# Changing a minibinder against 7,8-dihydroneopterin aldolase

The target is 7,8-dihydroneopterin aldolase from an unclassified Oleiphilus.

Target sequence: MAQDYSEVLIEKLEIDASIGVFEWEKQIKQTLLFDLALVCDFSAAAESDAIEDAIDYVAVCQEIERITLAKHHQLLEYLADKIAASLFNSFAISAIELKISKPGAVPNTRSVGVRVKRTREQHSHA

Starting binder: MSPKRARELAGAKMLLAGTKSMYGLGPDENFETAYAVWKAKGASDNELFMLRKLYEIIEELEQ

The two are predicted to dock like this:
């Protein structure tokens, strides 16, 4: 049966990050753009108008920033995987779509990047 | 030049060309011209630092 789904959105979160497979990339910071759709049940917040019943999207952005800036990452795929795992562990979300983009990495593109789609079941371990 | 160094050089040139493309510059603009255009168009301090650093990195790799 189809179910109603609700999403909290974060669009174009900008972080200047140490990223890439080349050693010289450690000497610079490259801008990454993060777009997230967080599947959650916010029916309680929709009824109560109470902040404690909602996903704290400021805290989500802060966690993305903490992970991204904690060290040099070689691959966007690895960074995306670590962010998704952390968000499942810290927030009441059932699924995540996350896109990480590198504007300016390739001439004549708007950006290049990765997109991951994860559910909490895929994240859970036995 | 070693294959590893060649890949590093190609990567740095690609990133420089990509960032110059974002500001409407061709890949052949020299550093002074690119820097002046970026600054005039409101590039951040990080973007200006990265531009300078990329020119330095490419010069070093071409030696």
């Amino acid at each position: 049966m189809a179910q109603d789904y609700s999403e909290v959105l974060i669009e174009k979160l900008e972080i200047d990050a140490s990223i890439g497979v080349f050693e010289w990339e450690k000497q610079i910071k490259q801008t990454l753009l993060f777009d997230l759709a967080l599947v959650c049940d916010f029916s309680a917040a929709a009824e109560s108008d109470a902040i404690e019943d909602a996903i704290d999207y400021v805290a989500v952005c802060q966690e993305i920033e903490r992970i991204t800036l904690a060290k040099h990452h070689q691959l966007l795929e690895y960074l995306a995987d670590k962010i998704a795992a952390s968000l499942f562990n810290s927030f009441a979300i059932s699924a995540i779509e996350l896109k990480i983009s590198k504007p300016g990495a390739v001439p004549n593109t708007r950006s290049v990047g990765v997109r991951v789609k994860r559910t909490r079941e895929q994240h859970s371990h036995a | 030049m070693s294959p590893k160094r060649a890949r590093e050089l190609a990567g740095a040139k690609m990133l420089l060309a990509g960032t110059k493309s974002m500001y409407g510059l061709g890949p052949d603009e020299n550093f002074e011209t690119a820097y002046a255009v970026w600054k005039a168009k409101g590039a951040s301090d990080n973007e200006l630092f990265m531009l300078r650093k990329l020119y330095e990195i490419i010069e070093e790799l071409e030696q």

All structures and binding effects here are computed, not measured in a laboratory.

Round 1. The changes are A12K/K53E. Binder A12, in helix 1, rests against target W24, while binder K53, in helix 3, lies along target Q27 and I28 and hydrogen-bonds to Q27. Following A12K/K53E, the target is predicted to be bound far worse than by the starting binder, which remains the working design. No reliable bound arrangement emerges. Lysine may crowd the tryptophan, or the charge reversal at 53 may be unwelcome; paired changes cannot tell us which.

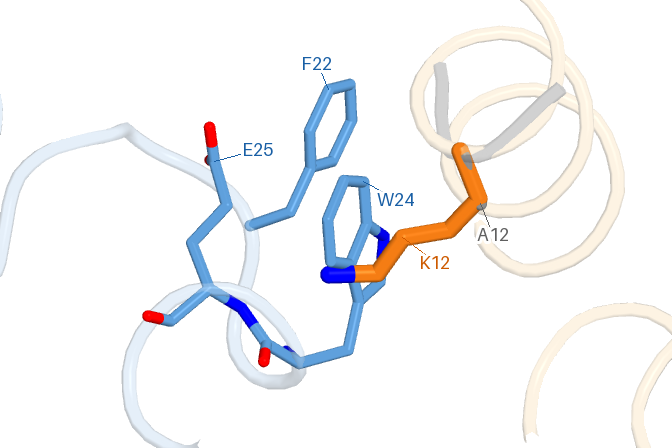
A12K overlaid on the earlier pose near target F22, W24 and E25, with the old side chain gray, the new one orange and target residues blue. Only one of the repeated predictions is pictured each time, with dashes for its possible hydrogen bonds; the text counts only contacts that most of the models share.

Round 2. K53M alters the binder lysine that meets target Q27 and I28. Applied to this binder, it yields predicted binding about equal to that of the working design, which stays. Methionine loses the hydrogen bond but still touches both residues, suggesting that a long, flexible chain matters more here than a charged tip.

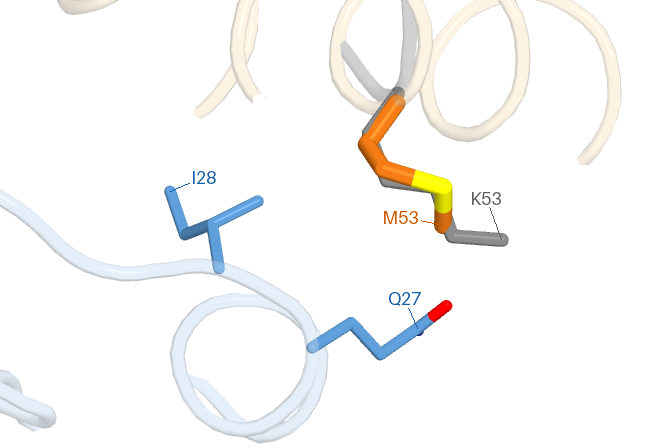
K53M beside target Q27 and I28.

Round 3. E8K replaces a helix 1 glutamate that lies against target F22 and W24, its backbone hydrogen-bonding to W24. Predicted binding suffers greatly, and the change is dropped. The model cannot place the binder with confidence. Since lysine could offer the same backbone bond, the glutamate side chain probably matters, through its shape or its negative charge.

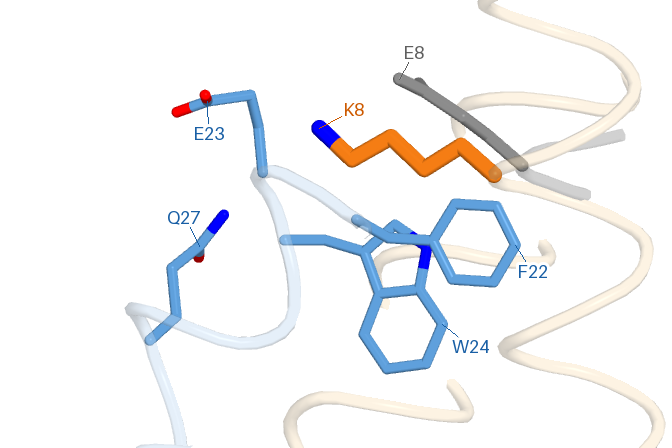
E8K overlaid on the earlier pose near target F22, E23, W24 and Q27.

Round 4. F49Y adds a hydroxyl to a helix 3 ring that only grazes target Q27. The variant behaves in the model much like the working design and is not adopted. Tyrosine remains equally peripheral, which probably explains the tolerance, although binder N46 picks up contact with target K29.

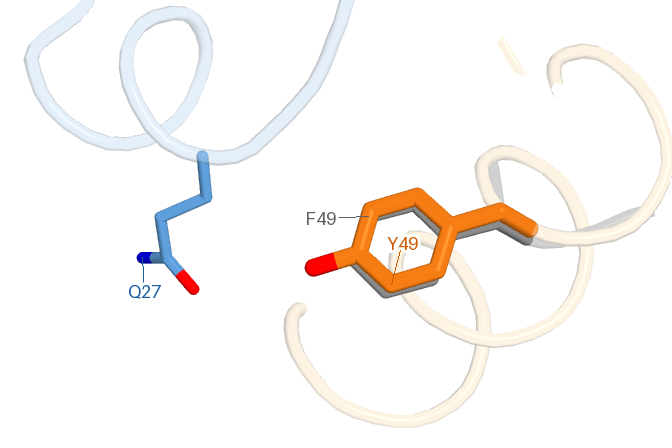
F49Y beside target Q27.

Round 5. M22F/L54A changes a helix 1 methionine touching target loop residues P103 and G104, and a helix 3 leucine touching target W24. The target is expected to be bound far worse, so the working design stands. No dependable complex is found. A rigid ring may fit the loop poorly, or alanine may leave a gap beside W24.

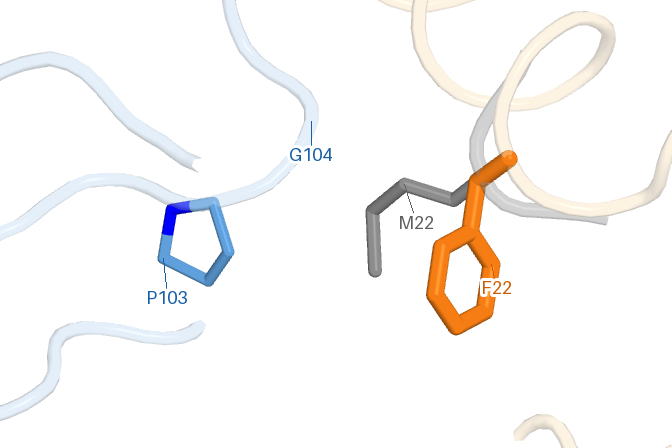
M22F overlaid on the earlier pose near target P103 and G104.

Round 6. A17V/L54E pairs a helix 1 alanine that just brushes target P107 with the same leucine against target W24. This yields a much looser predicted binder and is set aside. The binding mode becomes uncertain. Both variants lacking L54 fare badly, consistent with W24 needing a hydrophobic neighbour, but each carries a second change, and β-branched valine suits helices less than alanine does.

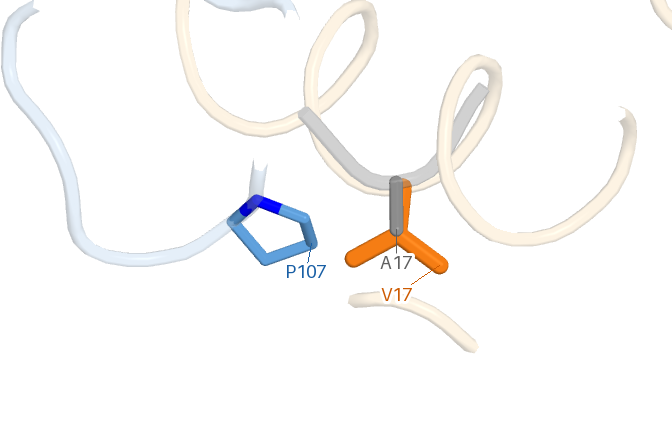
A17V beside target P107.

Round 7. A12E/S21Y alters the binder alanine against target W24 and a helix 1 serine that touches target P107 and hydrogen-bonds to the backbone of N108. Predicted binding suffers heavily, and neither change is kept. There is no trustworthy pose to inspect. A carboxylate pressed against tryptophan could be costly, as could a bulky ring against the loop.

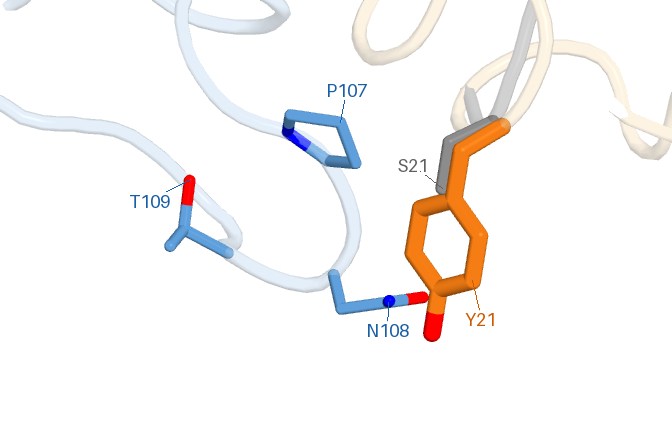
S21Y overlaid on the earlier pose near target P107, N108 and T109.

Round 8. E8W/G18I replaces the binder glutamate beside target F22 and W24, and a helix 1 glycine that lightly meets target G104, V106 and P107. The variant is modelled as a severely compromised binder and is discarded. It has no well-defined placement. Losing E8 was already costly in round 3, so we cannot tell whether isoleucine also obstructs the loop's approach.

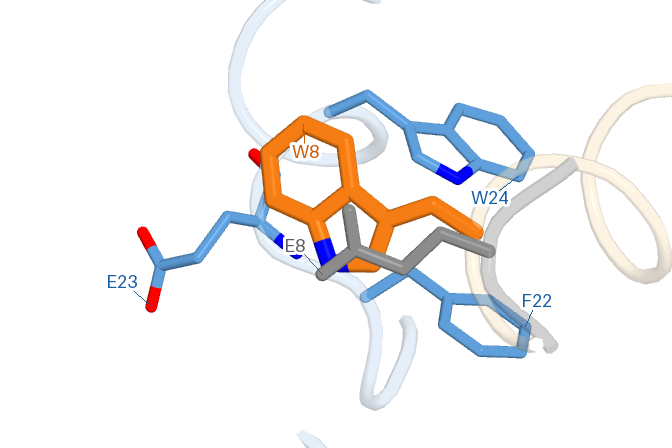
E8W overlaid on the earlier pose near target F22, E23 and W24.

Round 9. K53W puts a large ring in place of the binder lysine along target Q27 and I28. The target is predicted to be bound far worse, leaving the working design unchanged. Tryptophan touches both residues without the hydrogen bond. Binder N46 gains contact with target K29, but binder L15 loses target Q30 and binder I57 loses target Q27. Methionine managed without that bond, so the likelier problem is rigid bulk shifting the interface.

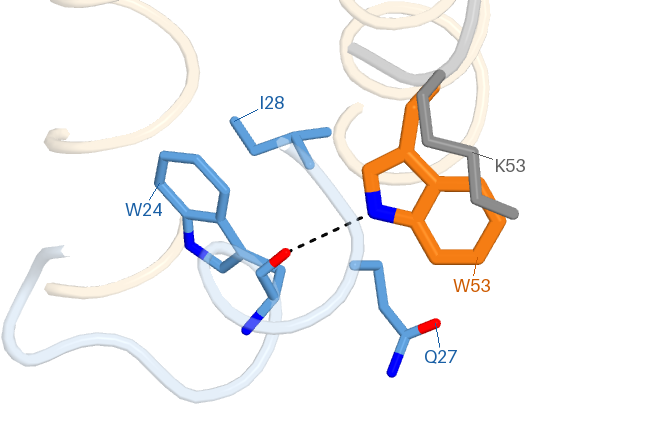
K53W near target W24, Q27 and I28.

Round 10. L15R replaces a helix 1 leucine that sits against target W24 and Q30. It yields a tighter predicted binder and becomes the working design. Arginine keeps the W24 contact, reaches target G104 and A105, and hydrogen-bonds to Q30 and the G104 backbone. Binder E8 also gains contact with target E23 and hydrogen bonds to the backbones of E23 and W24, while binder M14 loses target V106. The benefit plausibly comes from a hydrocarbon stem that covers the tryptophan and a guanidinium tip that bridges strand and loop.

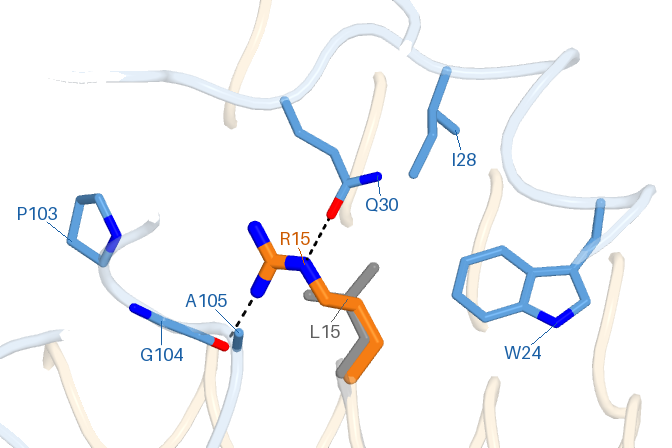
L15R among target W24, I28, Q30, P103, G104 and A105.

Round 11. R15K/N46A changes that bridging arginine and a helix 3 asparagine that touches target D16 and hydrogen-bonds to the backbone of target K29. Predicted binding suffers badly, so the L15R design stays. Lysine keeps W24 and the Q30 bond but no longer reaches G104 or A105. Alanine loses the K29 bond and hardly meets D16. Binder T19 gains contact with target G104, but two polar anchors are gone, and either loss could explain the decline.

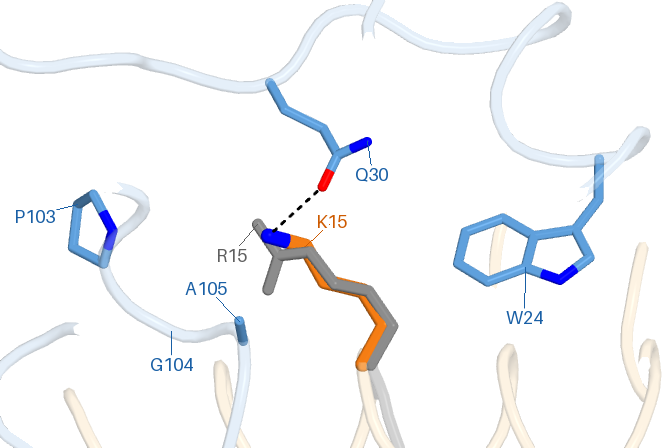
R15K near target W24, Q30, P103, G104 and A105.

Round 12. A12R/K53A lengthens the binder residue against target W24 and shortens the one against target Q27 and I28. The variant behaves as a much weaker binder in the prediction and is not retained. Its position on the target is unresolved. Crowding at 12 and lost packing at 53 are both plausible causes.

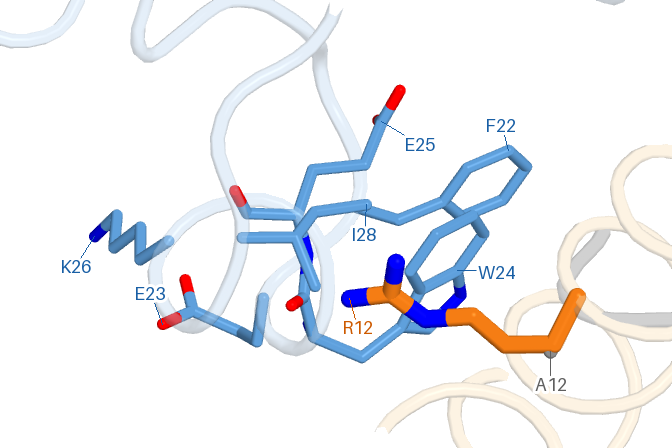
A12R overlaid on the earlier pose near target F22, E23, W24, E25, K26 and I28.

Round 13. M22Q makes the binder residue against target P103 and G104 more polar. The target is expected to be bound about as well as by the working design, which keeps its methionine. Glutamine touches only G104, so the P103 contact appears dispensable, at least for a flexible chain of similar size.

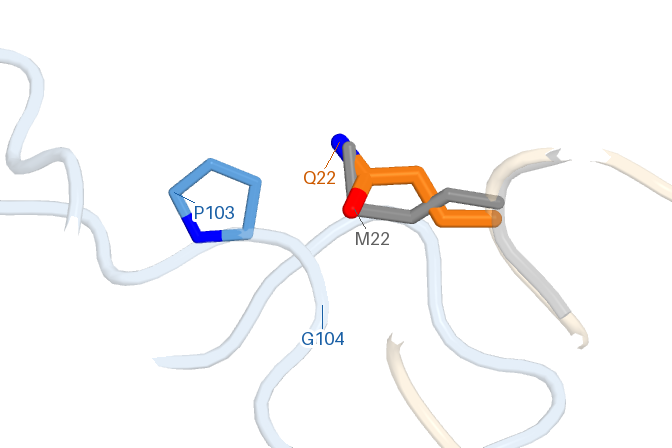
M22Q beside target P103 and G104.

Round 14. I57L swaps a helix 3 isoleucine, in contact with target W24 and Q27, for its isomer. This yields a far looser predicted binder, and isoleucine stays. Leucine holds W24 but loses Q27. With size and hydrophobicity nearly unchanged, the position of the branch probably matters, though one lost contact hardly explains so large a drop.

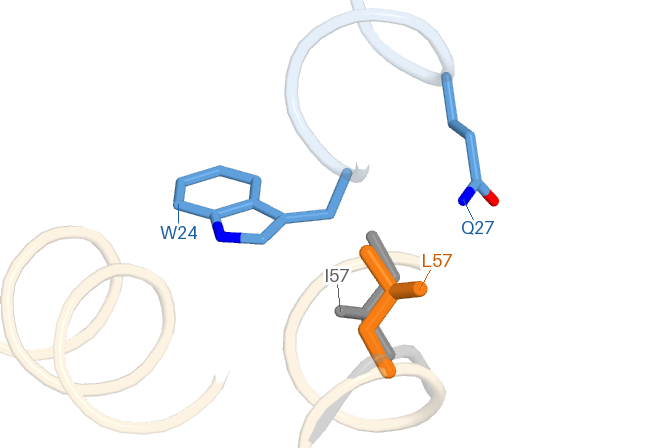
I57L beside target W24 and Q27.

Round 15. S21Q lengthens the binder serine that touches target P107 and now hydrogen-bonds to both the backbone and side chain of N108. Predicted binding is essentially unaffected, and the change is not carried forward. Glutamine preserves these interactions, and binder M14 regains target V106. Either polar side chain seems able to serve this part of the loop.

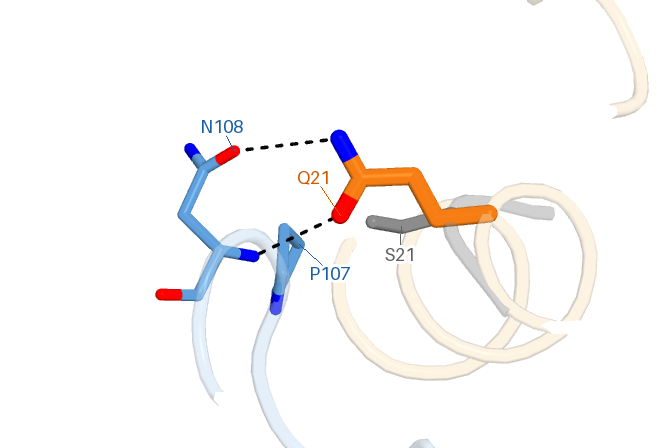
S21Q beside target P107 and N108.

Round 16. A12Y/A17F puts aromatic rings in place of the binder alanines against target W24 and at the fringe of target P107. The variant is computed to be a greatly compromised binder and is rejected. No convincing complex forms in the model. Every larger residue tried at 12 has accompanied a steep loss, which suggests limited room beside W24, although none was tested alone.

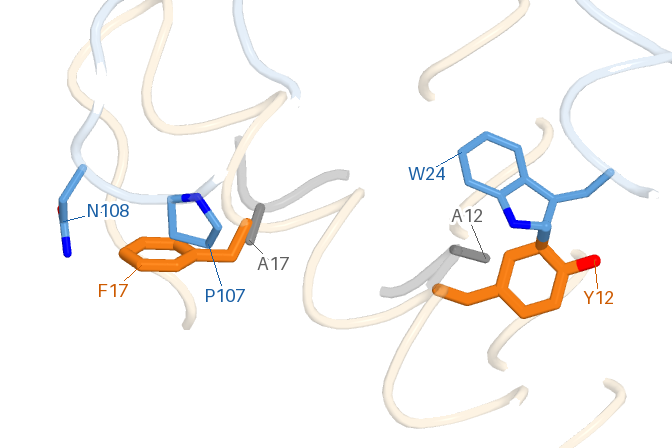
A12Y/A17F near target W24, P107 and N108.

Round 17. T19S/W38F changes a helix 1 threonine whose backbone hydrogen-bonds to that of target G104, and a helix 2 tryptophan with no lasting target contact. The target is predicted to be bound better, and both changes enter the working design. Serine keeps the backbone bond, and phenylalanine likewise makes no consistent target contact. The contacts do not explain the gain, and neither change can be credited alone.

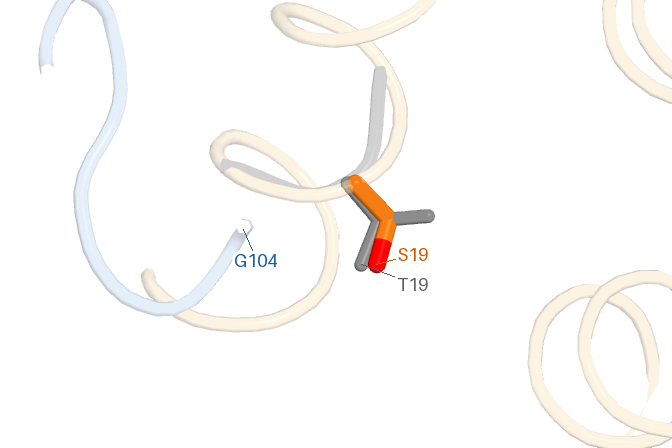
T19S beside target G104.

The best design overall carries L15R/T19S/W38F. It is predicted to bind far better than the starting binder, with a confidently modelled interface.

Final binder: MSPKRARELAGAKMRLAGSKSMYGLGPDENFETAYAVFKAKGASDNELFMLRKLYEIIEELEQ

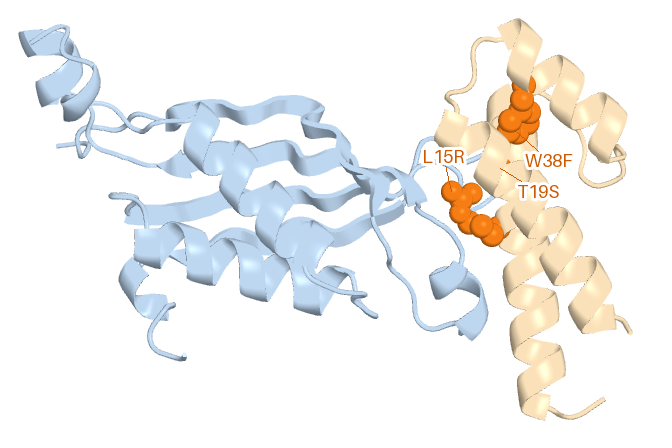
The final complex, with the target pale blue, the binder pale orange and side chains that differ from the start as orange spheres.

The predictions favor a binder that closely surrounds target W24, using binder positions 8, 12, 15, 54 and 57. They favor glutamate at 8, which bonds to the target backbone, and isoleucine rather than leucine at 57. A small residue at 12 and a hydrophobic one at 54 also appear preferable, on evidence from paired changes only. Arginine at 15 is the clearest single gain, linking target W24 and Q30 to the G104 loop.

Along that loop, the modelled binder offers a backbone hydrogen bond at 19, serine or glutamine at 21, and methionine or glutamine at 22. In helix 3, the predictions favor a long, flexible chain at 53 against target Q27 and I28, and probably asparagine at 46 for the K29 backbone. They argue against lysine at 8 and tryptophan at 53 and, less directly, against added bulk at 12 or removal of the leucine at 54.